Tuning a minibinder against a gamma carbonic anhydrase family protein

The target is a bacterial gamma carbonic anhydrase family protein: MILAPYISSKPELIDPSTIFVAEGAVIRGYVILHPYVNIWFNAVIRGDCDRIEIGPGTNIQDGAVLHTDPEFPLSIGSNVTVGHQATLHGCQVGDECIIGMGACILNGAKIGKNSIIGAHALIPEGREIPPKSLVVGVPGKVVRQLGESDIERIRQNAAHYVEYAQLYKQRTQSSEDTVTASRNIPDNA

The starting binder is a helical design of 89 residues: GDMEELVERIAELLKRFAKKDLSPEDAEEFIKAVEKAVKKLEENGVDSEDEYYKYRFFDKLLDYVDNIDFEEDDKKKIYRAANKLEFGV

In silico complex, binder last:
Amino acid sequence: MILAPYISSKPELIDPSTIFVAEGAVIRGYVILHPYVNIWFNAVIRGDCDRIEIGPGTNIQDGAVLHTDPEFPLSIGSNVTVGHQATLHGCQVGDECIIGMGACILNGAKIGKNSIIGAHALIPEGREIPPKSLVVGVPGKVVRQLGESDIERIRQNAAHYVEYAQLYKQRTQSSEDTVTASRNIPDNA
Amino acid sequence: GDMEELVERIAELLKRFAKKDLSPEDAEEFIKAVEKAVKKLEENGVDSEDEYYKYRFFDKLLDYVDNIDFEEDDKKKIYRAANKLEFGV
């Protein structure tokens, strides 16, 4: 097993004009960002040990930490919200989920689509959460099945952050040199 | 007590939403009432058994919202506020 084989890999941005990366965010290694992904202040996305892939329209909020171990890639689906200071480590998150503020998801865990992980919940290694689950607590417990209004508010939250990112891009276009984010993202995109 | 009073106020506002006789000021009052109820849940239910109470409150709240034909913009405001209050997002 090669320790951190992707240290020198460069992130790949699919349709970079749609992607927002805020100041202070650090993105390194084997990372794939899909259209309309928006990454907020001081987030850390480090794909040095294995791949990180983030689906379209997903937001990674302030101070979130995304990392991997060898043989534990991290995948996040479309229109997912990853709340402030959440930690996602070598796990799989399906489409249209909310990962609450400060939640922690460990290696090999699988979060079914249309699920909500509550604020500060802990999802242990290898745990598989069925679709449409509300999971809360430490360790996480499925406390109910989600309905249509829950799924709708998940979708609207992701859409809100895409619009919010567009507003930030408009207001900061003339001041792009004030506080530098990491320069690990390709400069010529 | 105070929690029952807040729940009754929220239910009253939801009934006015259902009759489509609310003003924009009523929508803001609804959000503020929900914010106060969540704050009280967090302050008064600080032990681990009461942590679940917030999620049950929002489960019931969204049941009421589902049974009301909100204007699209008002419904979006309610959902946005609920996400922020319940999950911090």

The site on the target includes a polar helix carrying S149, R153, Q156, N157, H160 and Y161, strands presenting L134, V136, V143 and R144, and loops bearing I98, M101 and I116. The binder meets it mainly with its third and fourth helices and its C-terminal tail. All structures and binding outcomes here are computed predictions, not measurements. Each design is compared with the best so far, called the baseline.

The first design is D59E+L62F+K75R. Binder D59 forms a salt bridge with target R144, binder L62 rests against target R153, and binder K75 has no stable contact. The combination is predicted to be favorable for binding and becomes the baseline. E59 still lies against target R144, without the salt bridge, F62 meets target R153, and R75 stays free. Binder F87 loses some packing. An aromatic ring may suit arginine's flat guanidinium group better than leucine does, but no single mutation can take the credit.

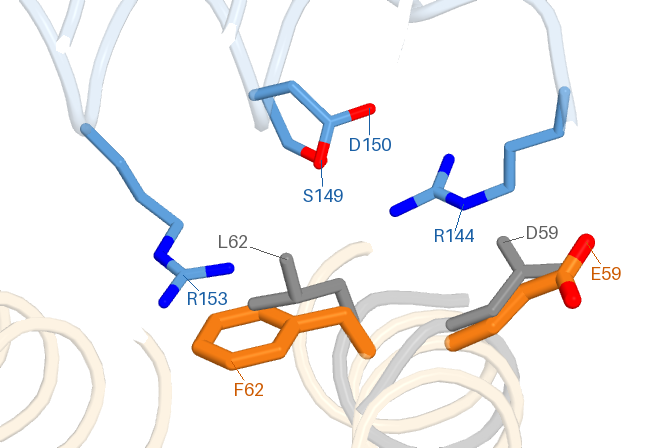
L62F and D59E near target R144, S149, D150 and R153, with old side chains in gray, new ones in orange and target residues in blue. Each close-up shows one of several predicted models, with close polar atoms joined by dashes; some don't hold up in repeat predictions, and the text doesn't count them.

D66F+E86A changes two acidic residues: D66 hydrogen-bonds to target S149, and E86 pairs with target R153. With these mutations, predicted binding weakens sharply. The binder has no reliable placement, so there are no new contacts to read. Losing both polar links to the target helix is a plausible cause.

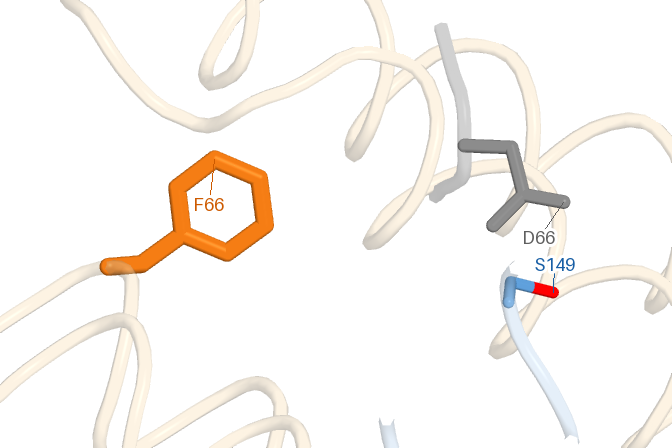
D66F beside target S149, laid onto the baseline pose.

In E59K+E86Y+G88K, the old residues are E59, against target R144, E86, paired with target R153, and G88, which grazes target Q61, H84 and M101. According to the prediction, these mutations make the binder far worse at holding the target. No clear binding mode emerges. Removing two acids and adding two lysines probably works against a site that presents arginines.

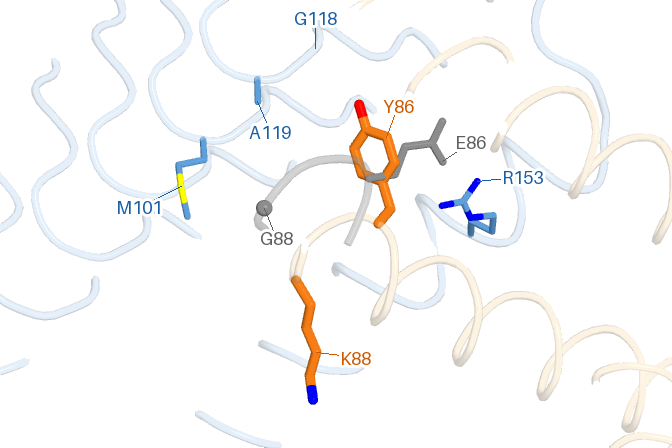
E86Y and G88K on the baseline pose, with target M101, G118, A119 and R153.

A82V+G88A enlarges two small residues. A82 just brushes target R153, while G88 lies lightly against the target loops. The variant is expected to lose much of its affinity, and its position on the target is uncertain. Either spot may lack room, or the tail may need a backbone shape that glycine adopts most easily.

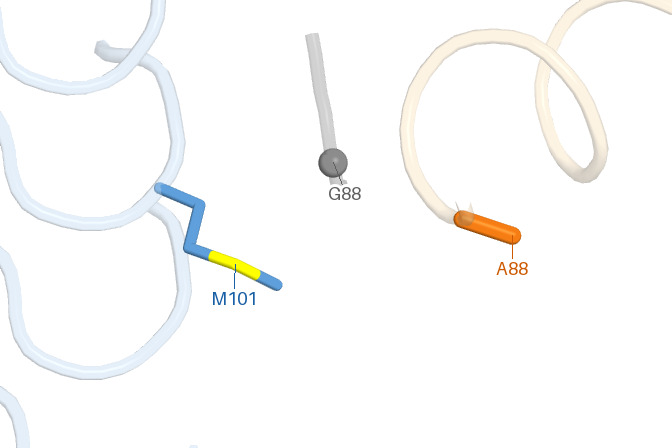
G88A beside target M101, laid onto the baseline pose.

Next comes N83M+F87Y+G88I. N83 hydrogen-bonds to target R153 and N157. F87, next to the lightly engaged G88, touches target I116 and shares a backbone hydrogen bond with target M101. The mutations leave a much weaker predicted binder, with no dependable pose. Methionine cannot reproduce asparagine's hydrogen bonds, tyrosine brings a hydroxyl to a greasy patch, and isoleucine adds bulk to the tail. Any of these could be responsible.

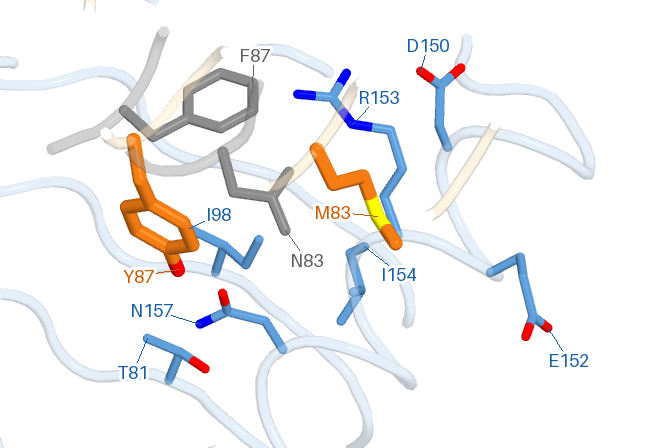
F87Y and N83M on the baseline pose, with target residues including T81, I98, R153 and N157.

F62W+N83D+F87W alters the ring on target R153, the amide bonded to target R153 and N157, and the ring on target I116. What it does to predicted binding is weaken it greatly, and the docking is unresolved. The tryptophans may be too large. Aspartate might seem a good partner for arginine, but its side chain cannot donate a hydrogen bond to the target backbone as asparagine can.

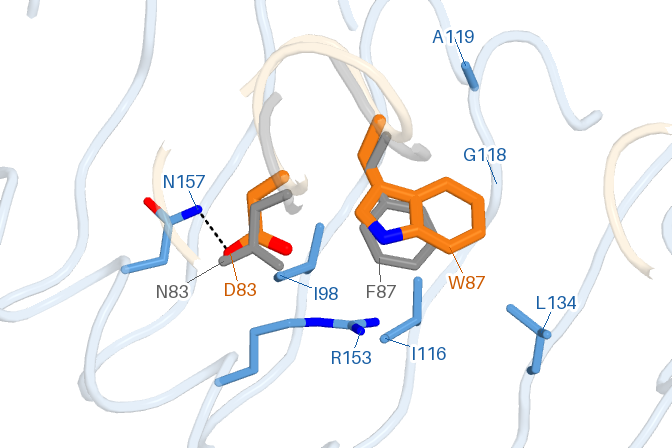
F87W and N83D with target residues including I98, I116, L134, R153 and N157.

In N44E+Y79I, N44 sits on the binder's second helix without a target partner, while Y79 lies across target E152, R153 and Q156. The pair is computed to be favorable for binding and becomes the new baseline. I79 keeps target R153 and Q156 but leaves E152, and E44 makes no lasting contact. Binder N83 loses its packing against target R153 but retains its hydrogen bonds. Compact isoleucine may fit the target helix better, though the added negative charge could also help.

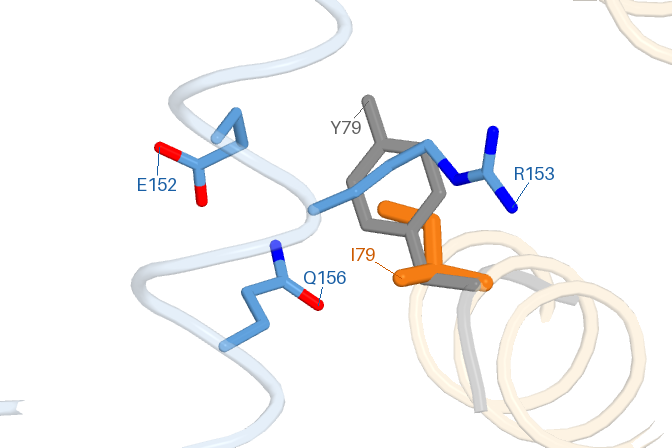
Y79I with target E152, R153 and Q156.

E72Q+I79L neutralizes the unengaged E72 and swaps I79, on target R153 and Q156, for its isomer. With this pair, modelled binding weakens. L79 touches target E152 and R153 but loses Q156. Binder R75 gains a salt bridge to target E152, and binder A82 and N83 add contacts with target R153. These gains do not explain the decline, which may reflect a better fit of isoleucine near target Q156.

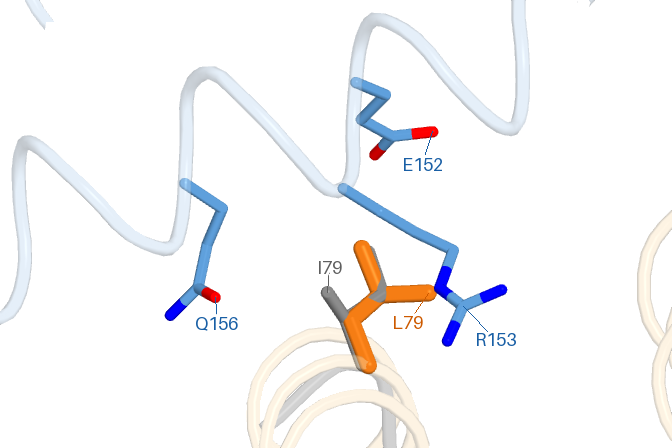
I79L with target E152, R153 and Q156.

E59S+F87Q shortens the residue against target R144 and replaces the ring that now sits on target I98 and I116. According to the prediction, this makes the binder much worse at holding the target, and no convincing complex forms. Polar glutamine is probably a poor substitute for phenylalanine against two isoleucines, although E59S may contribute.

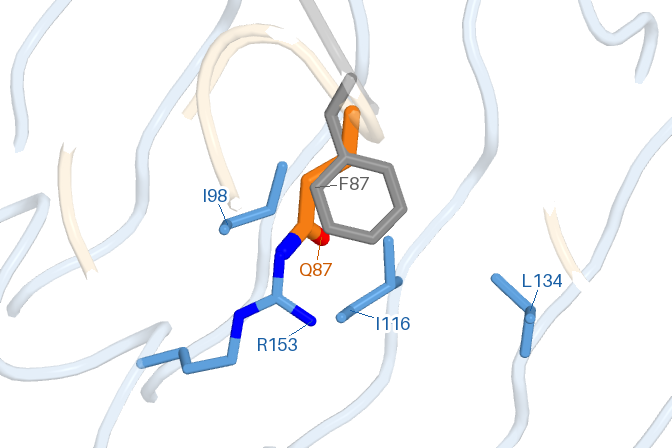
F87Q on the baseline pose, with target I98, I116, L134 and R153.

D26N+E29L+D73E changes residues on the second and fourth helices that have no regular contact with the target. The variant is predicted to keep about the affinity of the baseline, which stays in place. The new side chains also remain out of contact. Binder Y55 picks up target G118, to no evident benefit.

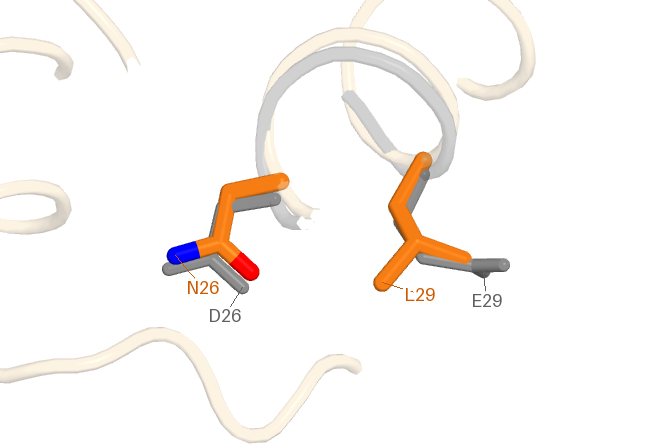
D26N and E29L, with no target residue close enough to draw.

In E35D+K54F+A82S, only A82 reaches the target, just grazing its R153. The mutations leave a far weaker binder in the prediction. S82 makes the same faint contact, D35 and F54 make no stable ones, and binder R80 loses its hydrogen bond to target N157. Serine is more polar and less helix-friendly than alanine, so it might unsettle the fourth helix.

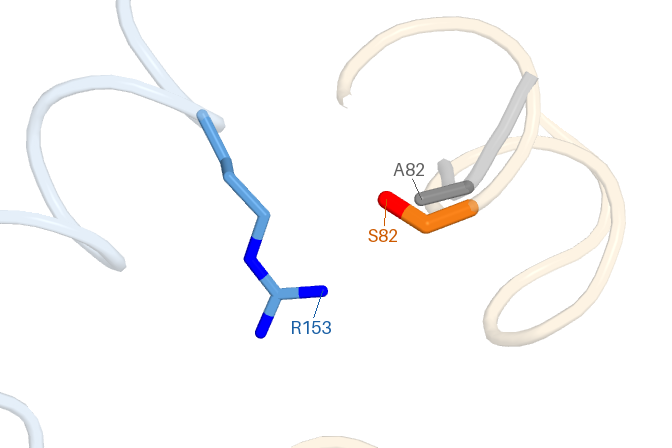
A82S beside target R153.

D2S+E4K+A82S combines the same serine, near target R153, with changes to two first-helix residues outside the interface. What this does to computed binding is weaken it severely. S82 still only brushes the arginine, while binder R75 and I79 gain contacts with target E152, so the contacts offer little explanation. A82S is the common suspect in these two designs, although it is never tested alone.

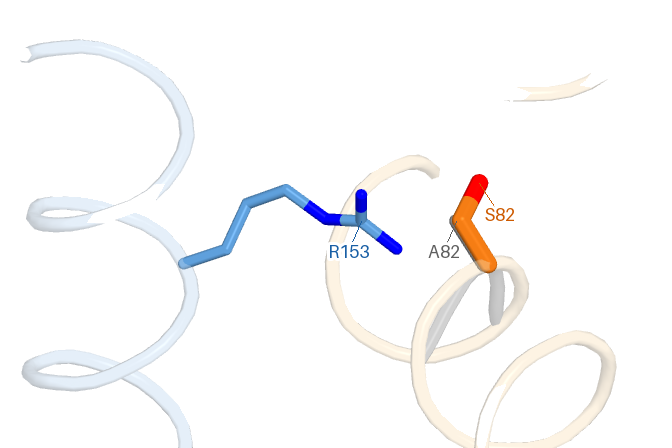
A82S in this design, again with target R153.

F62E+E72S+L85Q replaces the ring on target R153 and two fourth-helix residues that lack target partners. It is predicted to be strongly unfavorable for binding, and the binder cannot be placed with confidence. A possible salt bridge may not repay the loss of hydrophobic packing at binder position 62, or L85Q may disturb the binder's own fold.

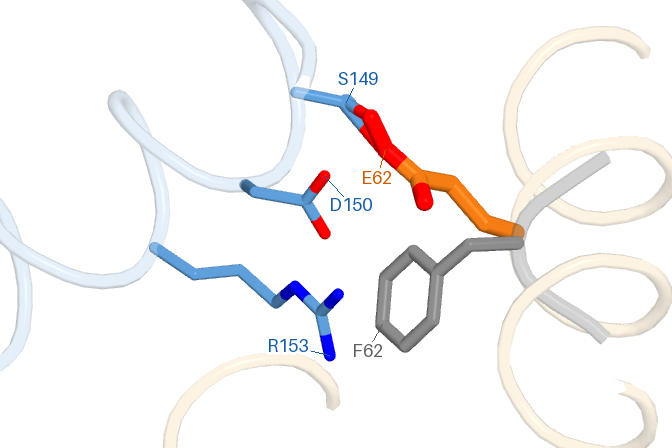
F62E on the baseline pose, with target S149, D150 and R153.

I10S+K40E+D73E involves three binder helices, at positions with no persistent target contact. With these mutations, predicted binding holds roughly steady, and the baseline is kept. The new residues stay off the target. Binder E59 gains a salt bridge to target R144 and binder Y52 loses touch with target V136, shifts that may be minor or may cancel.

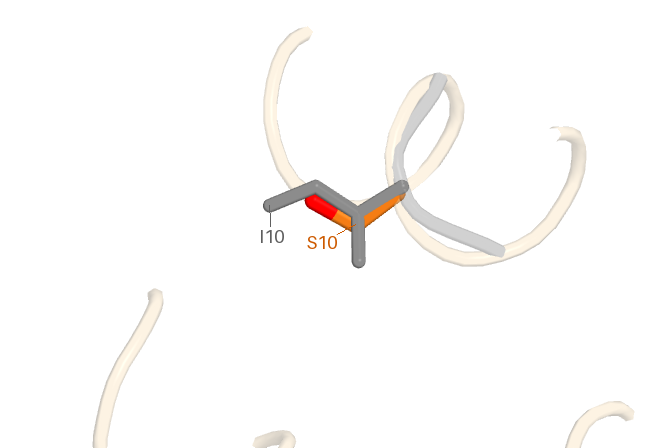
I10S, with no target residue within drawing range.

L13E+D21E+E29L changes first- and second-helix residues, none of which engages the target. According to the prediction, it makes the binder no better or worse at holding the target, and it is not carried forward. The contacts are unchanged, which is probably why so little happens.

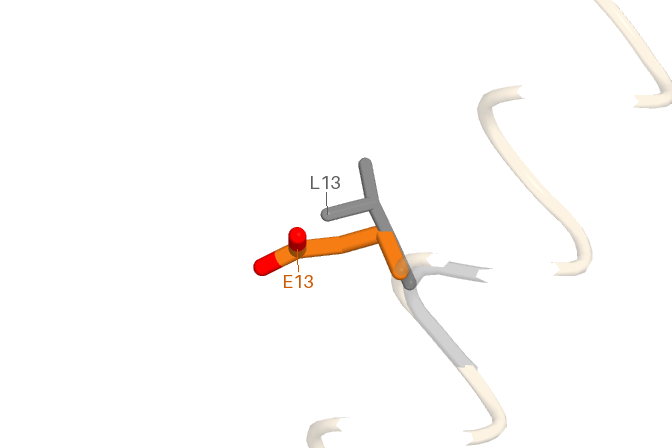
L13E, with no target residue near enough to show.

D21E+K40E lengthens one acid and reverses one charge, both away from the interface. The variant is expected to keep roughly the baseline's affinity and is not adopted. Neither glutamate finds a target partner, suggesting that these positions have little influence.

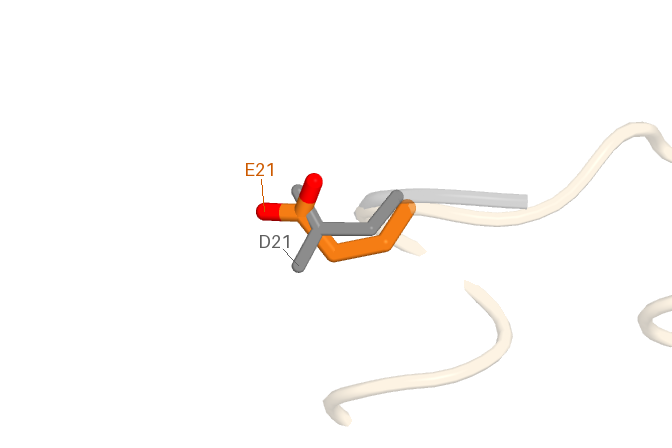
D21E, with no target residue in range.

The best design carries N44E+D59E+L62F+K75R+Y79I and is predicted to bind far better than the start, with a confidently modelled interface: GDMEELVERIAELLKRFAKKDLSPEDAEEFIKAVEKAVKKLEEEGVDSEDEYYKYRFFEKLFDYVDNIDFEEDDRKKIIRAANKLEFGV

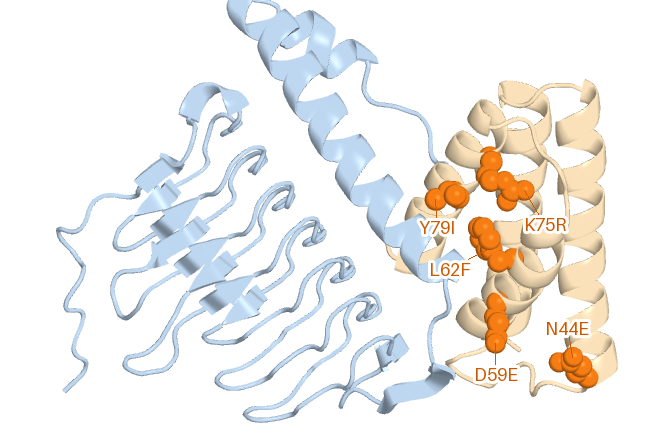
The whole final complex, with the target in pale blue, the binder in pale orange and side chains that differ from the start as orange spheres.

The predictions favor a binder that surrounds target R153 with both packing and polar partners: phenylalanine at 62, isoleucine at 79, a hydrogen-bonding asparagine at 83 and an acid at 86. Binder D66 adds a hydrogen bond to target S149, E59 rests on target R144, and F87 covers target I98 and I116. The hydrophobic contacts of binder Y52, Y55 and V89 and the hydrogen bonds of R80 complete the interface, though no mutation tests them.

Because the mutations come in groups, the advice for any one position is an inference. The predictions favor keeping alanine at 82, glycine at 88 and phenylalanine at 87, where designs with larger or more polar residues all fare much worse. They also argue against stripping away the binder's polar links to the target helix. Many positions on the first two helices appear tolerant, so the care belongs mostly on the third and fourth helices and the tail.